Our target is a DUF1311 domain-containing protein from Sphingomonadales, possibly a single domain of it. The site we are looking at combines an exposed loop with the faces of neighbouring helices.

Here is the target: MILLTLLAAAQTQTIDCDNAVTQSAMTQCARQSFAKADALLNAEYRQTMAIMRKLDAEPGSHPAGDTRPGYAAALTEAQRAWIAFRDAHCRTMGYQMRGGSAEPMLVWGCRETLTRDRTEQLIDLRKN

And here is the starting design, a helical minibinder of 81 residues: MTFRKFLLANIASDMDALRKVQYILDNDPEVAQKLLEIHQQFKATKDGTPPDDAEGIRRREELSGEFRAVAAEAIARLDAQ

Predicted starting complex, target first:
């Protein structure tokens, strides 16, 4: 029963999210919007990481006496910290409706917004 | 823009109002339809016209104001019960 219910919920990806007005449908749409944003971020992260690895491989990329991480290691650290921040911050944002039925809707929407913003930050990083 | 994003843009500055509007949307089909129609008119203002067009901006502000007014009236009726 629970497994079939979860599979049925995944299949509700056909919801007309432009016009969904019920609480449950709006929450599902927020989750789907985050999933799309997350996929775009993962694709961008792979591209940006590839560029950082190329920078690490260039002659002179490691200045003499510099003990700081290389380009790829620094990005890995930044991304890990950012994920932790996103999830903690969006928990706090959801707490504006804590215990209410809108709480998960606010959490997923917050996660979507921050994830789309991060994708733009990574694009800016690799283009500059 | 989805109905969800339009709703939050117009109501979410007041979390108590948001709770009440969500209850109304689930339980009052007449109000739900009215709010949805305003959202659909709002979406239609973006067809073929640039966002910085002065008439388009004015119309979108009117529709957002109407959305909030319909929601406020429905909340007042709910509170009177």

On the target, the loop runs from C17 to T22. Beside it lie the methionines M26, M97 and M105, along with polar residues such as Q23 and E112. Every structure and binding outcome you will meet here is computed, and none has been measured.

We begin with R4H and L7A in the binder's first helix, and predicted affinity drops sharply. Originally, R4 lies against the target's M26, A30 and M105 and forms a salt bridge with E112, while L7 also meets M26. The variant cannot be placed reliably on the target. Shorter side chains probably fail to reach these partners, though we cannot separate the two changes.

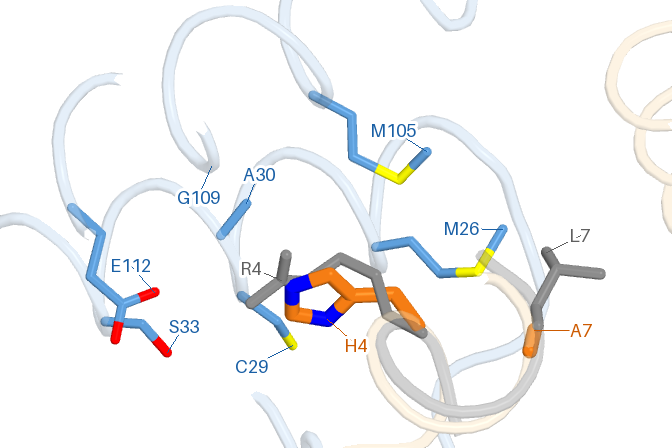
R4H and L7A near target M26, M105 and E112, with old side chains in gray, new ones in orange and target residues in blue. In every panel, a dashed line is a polar contact in that particular model; only those that persist from model to model count as bonds in the text.

In the E37S variant, predicted recognition of the target is about equal to that of the starting design. Neither side chain at this third-helix position makes lasting contact with the target, so we keep the original.

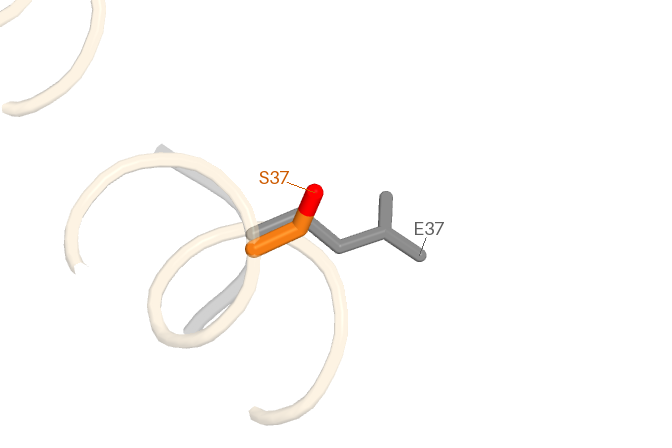
E37S, with no target residue near enough to draw.

The model suggests that L36I, next door, loosens binding. The leucine rests on N19 and V21 of the target loop, whereas isoleucine yields no trustworthy arrangement of the complex. Both are equally large and nonpolar, so shape may matter here: isoleucine branches closer to the backbone.

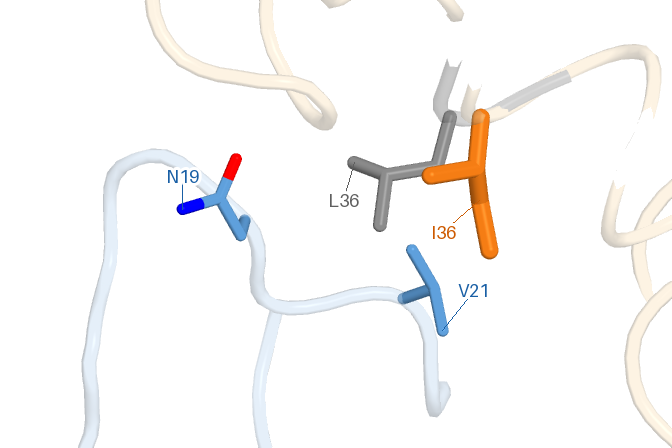
L36I beside target N19 and V21.

With A12G in a binder loop and A76D in the fourth helix, the design is predicted to bind more strongly than the start. Neither position steadily touches the target, before or after, so contacts do not explain the gain. We carry both changes forward.

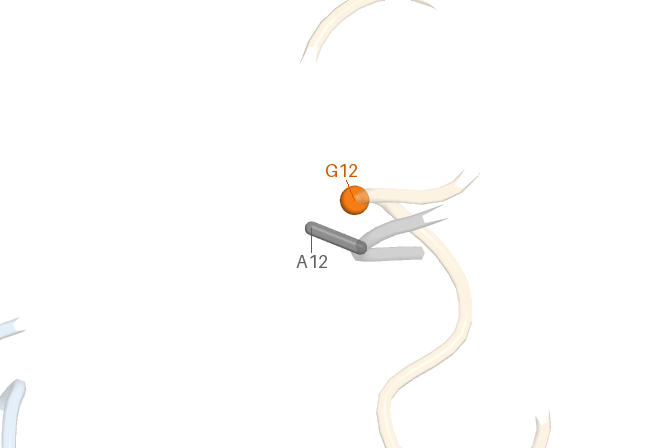
A12G, with no target residue within drawing range.

Now take F3M with L8F: modelled binding is preserved. Methionine keeps the backbone hydrogen bond that F3 makes to target D18 and still covers N19 and V21, trading M26 for A20. Position 8 goes from grazing target L106 to resting on M105 and L106, and binder H39 gains a hydrogen bond to the D18 backbone. The new contacts bring no net benefit, and neither change is kept.

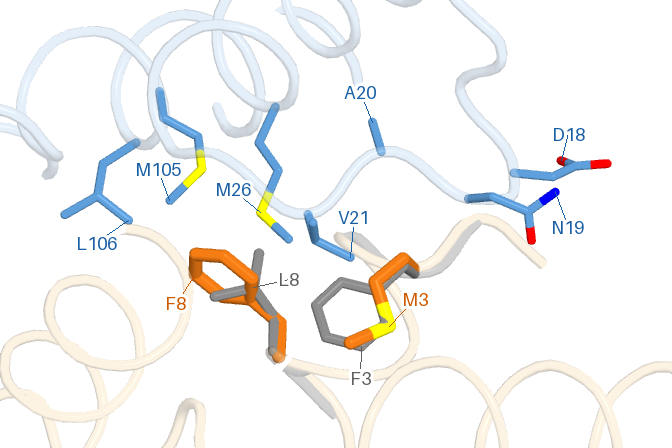
F3M and L8F with target D18 to V21, M26, M105 and L106.

If the binder instead acquires F3R and L8M, we expect a far less stable complex. No reliable placement emerges. Since L8 only grazes target L106, the likelier cause is position 3, where a charged arginine replaces a ring lying against the target's nonpolar V21 and M26.

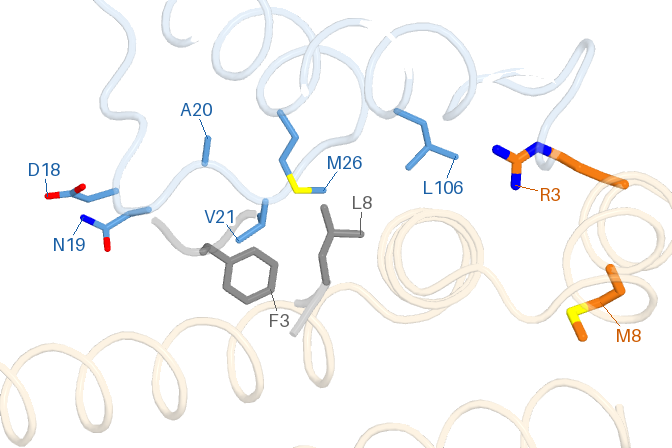
F3R and L8M laid onto the earlier design's pose, near target D18 to V21, M26 and L106.

After H39F and I57K, predicted affinity improves. In the third helix, phenylalanine brushes target D18 and N19 as lightly as histidine does, and position 57, in the fourth, has no steady contact either way. The contacts offer no explanation, and neither change can claim the credit alone. Both join the best design so far.

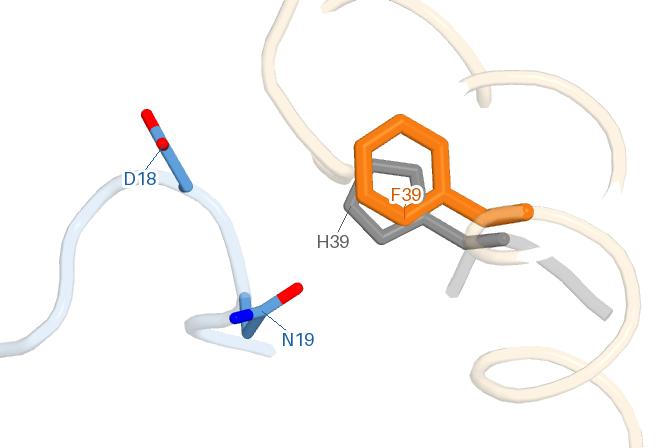
H39F beside target D18 and N19.

In the K43D variant, computed recognition matches that of the best design so far. The third helix loses a salt bridge from K43 to target D18, while binder Q40 gains a hydrogen bond to target N19. Either the bridge is worth little or the new bond compensates. We stay with lysine.

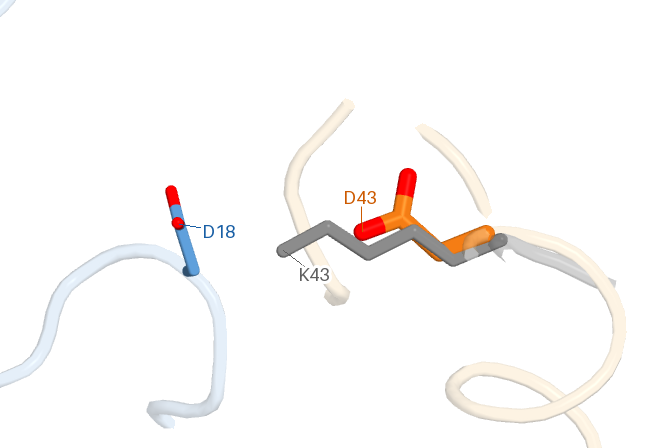
K43D near target D18.

The modelled complex suggests that L36K with K43R loosens binding greatly. Yet the contacts look alike: K36 still lies on target N19 and V21, and R43 still pairs with D18. They do not account for the loss, but one plausible cost is partly burying a lysine's charge against valine.

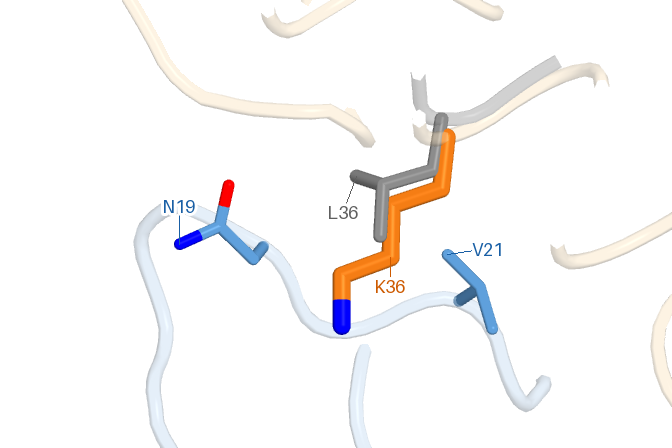
L36K against target N19 and V21.

The F3G variant seems, by prediction, to bind far less strongly than the best design so far. Glycine could in principle keep the backbone hydrogen bond to target D18, but it has no side chain to cover N19, V21 and M26, and the binder's position becomes uncertain. This change comes alone, so we can pin the loss on position 3, probably through lost packing and a floppier backbone.

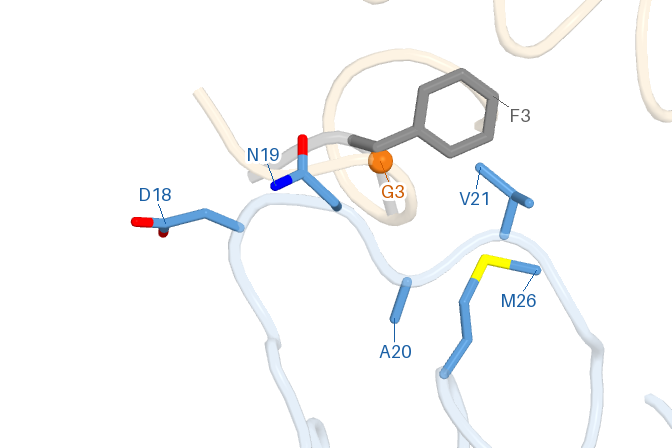
F3G with target D18 to V21 and M26.

Try K5H with F39Y, and predicted binding holds about level. Position 5 gives up its salt bridge to target E112 for a faint touch. Meanwhile the tyrosine leans on target D18 and hydrogen-bonds to it, binder K43 settles against D18, and binder Q40 bonds to N19. Gains and losses may cancel, or all may be small. We keep neither change.

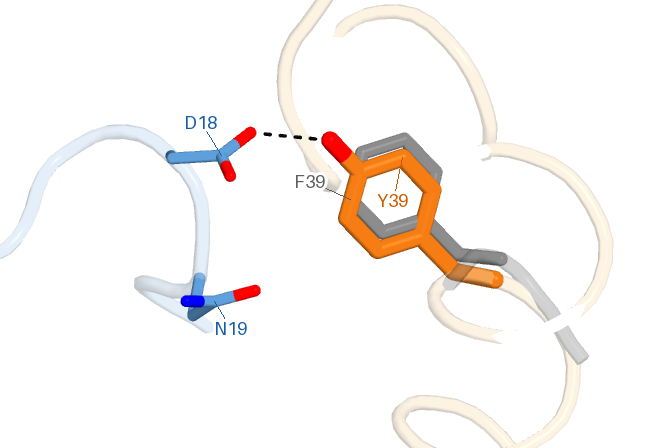
F39Y beside target D18 and N19.

Give the binder Q22L, in its second helix, and the complex is expected to be far more stable. Glutamine makes a hydrogen bond to target Q23, whereas leucine nestles against both Q23 and M105. Along the same helix, L18 now meets target M97, and D26 gains contact with target T22 and a hydrogen bond to Q23. A nonpolar side chain apparently suits this methionine-rich surface and helps seat the helix, while Q23 still has a polar partner. We carry Q22L forward.

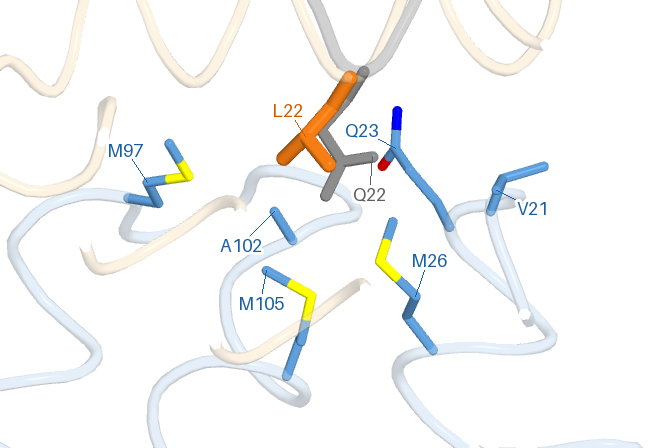
Q22L among target Q23, M26, M97 and M105.

Predicted affinity after F39H and T45I is essentially unchanged. The restored histidine skims target D18 and N19, and position 45 makes no lasting contact. Binder F3 picks up target A20, and K43 leans on D18. We keep neither change, but the result casts doubt on whether the phenylalanine drives the earlier gain from H39F and I57K.

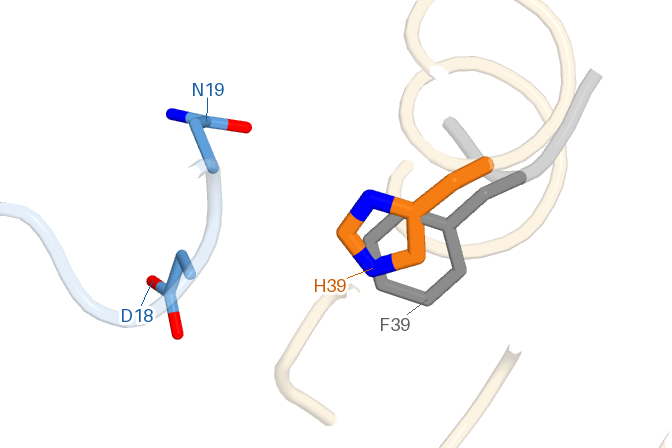
F39H beside target D18 and N19.

In the F39N variant, modelled recognition is on a par with the best design so far. Asparagine only brushes target D18, and binder K43 adds hydrogen bonds to the target's D18 backbone and N19. Position 39 evidently needs no ring, though F39 stays in place.

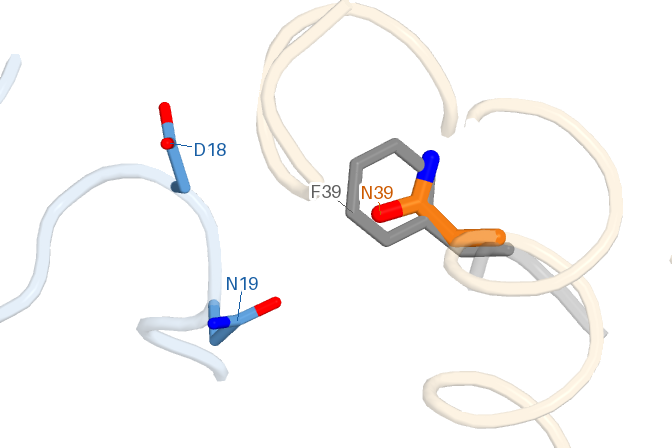
F39N near target D18 and N19.

The model suggests that F3R with Q40L loosens binding severely, leaving no dependable picture of the complex. In the best design so far, Q40 hydrogen-bonds to target N19, which a leucine side chain cannot do. That may contribute, but losing the F3 ring from target V21 and M26 is the thread shared with the other arginine variant.

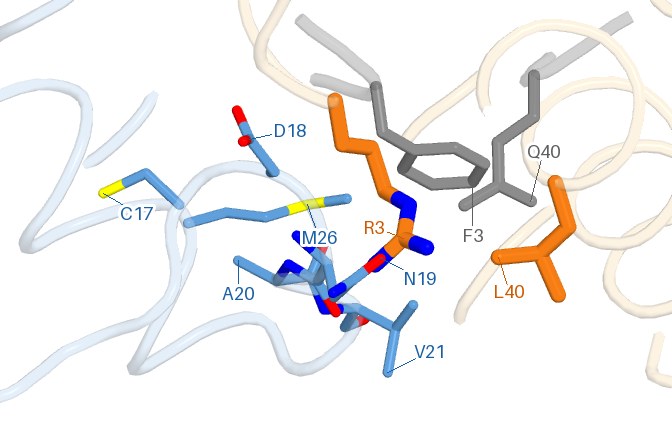
F3R and Q40L with target C17 to V21 and M26.

With F3S and K43Q, the binder is predicted to hold the target less strongly. Serine retains the backbone bond to target D18 and the contact with N19, and even adds hydrogen bonds to the D18 and A20 backbones. But it leaves V21 and M26, position 43 loses its salt bridge, and binder D26 slips off target T22. Since K43D is tolerated, I suspect that the serine's polar bonds cannot replace nonpolar bulk.

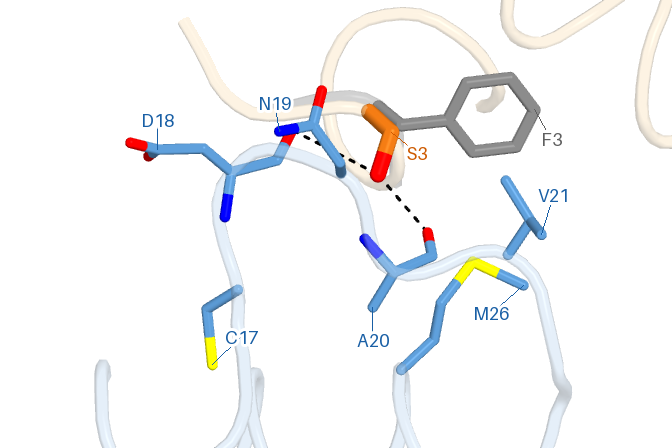
F3S with target C17 to V21 and M26.

Consider L25Y, in the second helix: computed binding is greatly diminished. Leucine scarcely reaches target V21 and M26, while tyrosine presses on V21 and hydrogen-bonds to its backbone. Binder R19 also gains a bond to the backbone of target Q96. However, binder T2 leaves D18, and F3 loses both its backbone bond to D18 and its contact with N19. The larger ring seems to pry the start of the binder off the target loop.

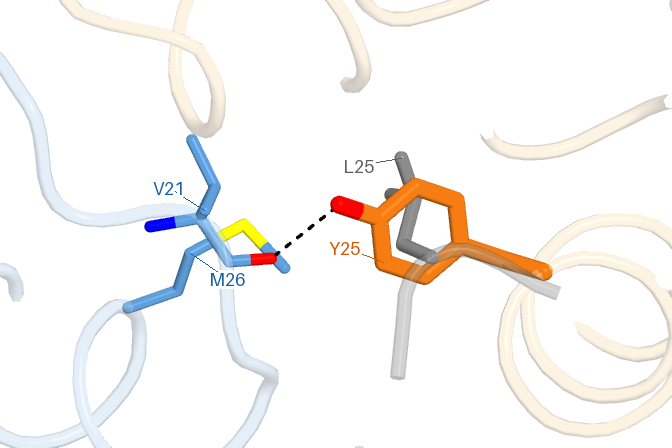
L25Y beside target V21 and M26.

Assuming the binder acquires K5N, we expect a complex about as stable as before. The salt bridge to target E112 disappears, as does the contact of binder F3 with target M26. But K5 also sits near the target's positive R116, so removing it may shed a repulsion along with an attraction. We retain K5.

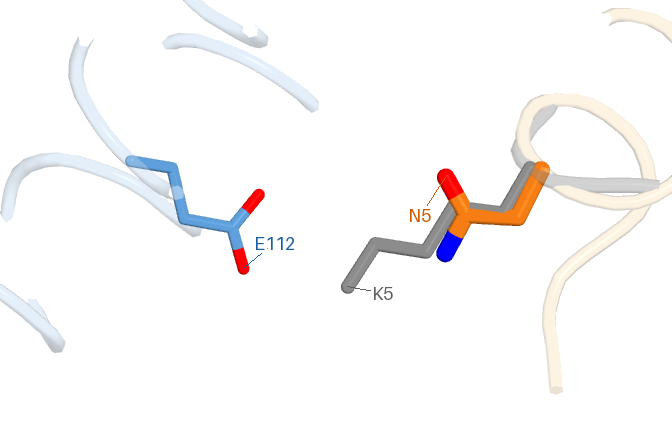
K5N near target E112.

After T2D and K43R, predicted affinity stays about the same. Position 2, just ahead of the first helix, still rests on target D18, and arginine maintains the salt bridge to it. Neither change is kept, but tolerance of K43R here points to L36K as the likely cause of the earlier loss.

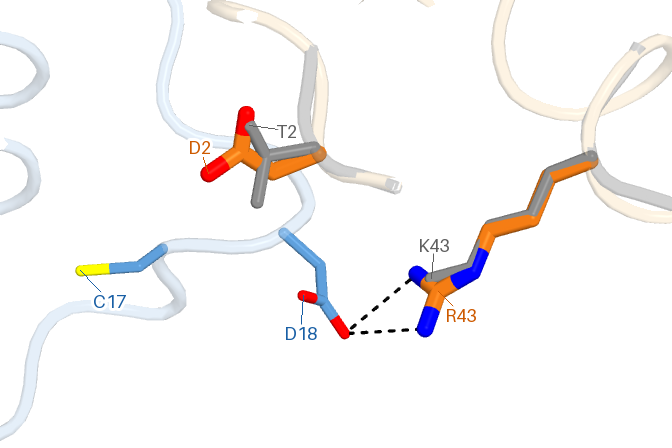
T2D and K43R near target C17 and D18.

That leaves the best design overall, which carries A12G, Q22L, H39F, I57K and A76D and is predicted to bind far better than the start, with a confidently modelled interface.

Here is its sequence: MTFRKFLLANIGSDMDALRKVLYILDNDPEVAQKLLEIFQQFKATKDGTPPDDAEGKRRREELSGEFRAVAAEAIDRLDAQ

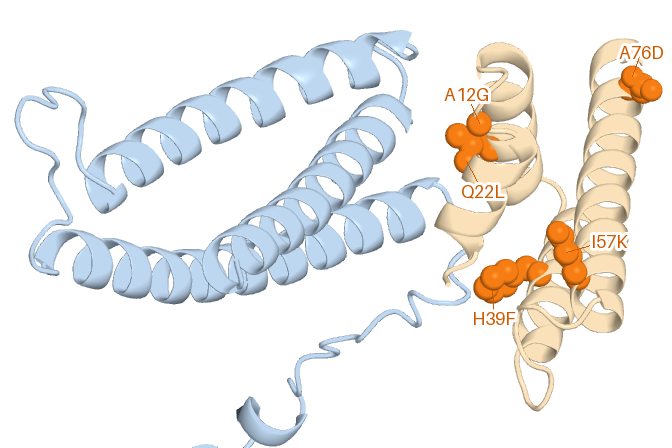
The whole final complex, with the target in pale blue, the binder in pale orange and side chains that differ from the start as orange spheres.

So what does this target want from a binder? The predictions favor well-fitted nonpolar side chains against its loop and methionines. Binder position 3 should be bulky and hydrophobic, with its backbone bonded to target D18. Phenylalanine serves, as does methionine when accompanied by L8F. Leucine is favored at 36, over target N19 and V21, and at 22, against Q23 and M105, where it gives the clearest single gain. R4 and L7, lying over target M26, are worth keeping, although the evidence covers them only as a pair.

The predictions are more forgiving at binder positions 2, 5, 37, 39 and 43, where even salt bridges can be given up. They argue against glycine at 3, and probably serine or arginine there, against isoleucine and probably lysine at 36, and against tyrosine at 25, whose new hydrogen bond comes with a weaker modelled grip on the target loop.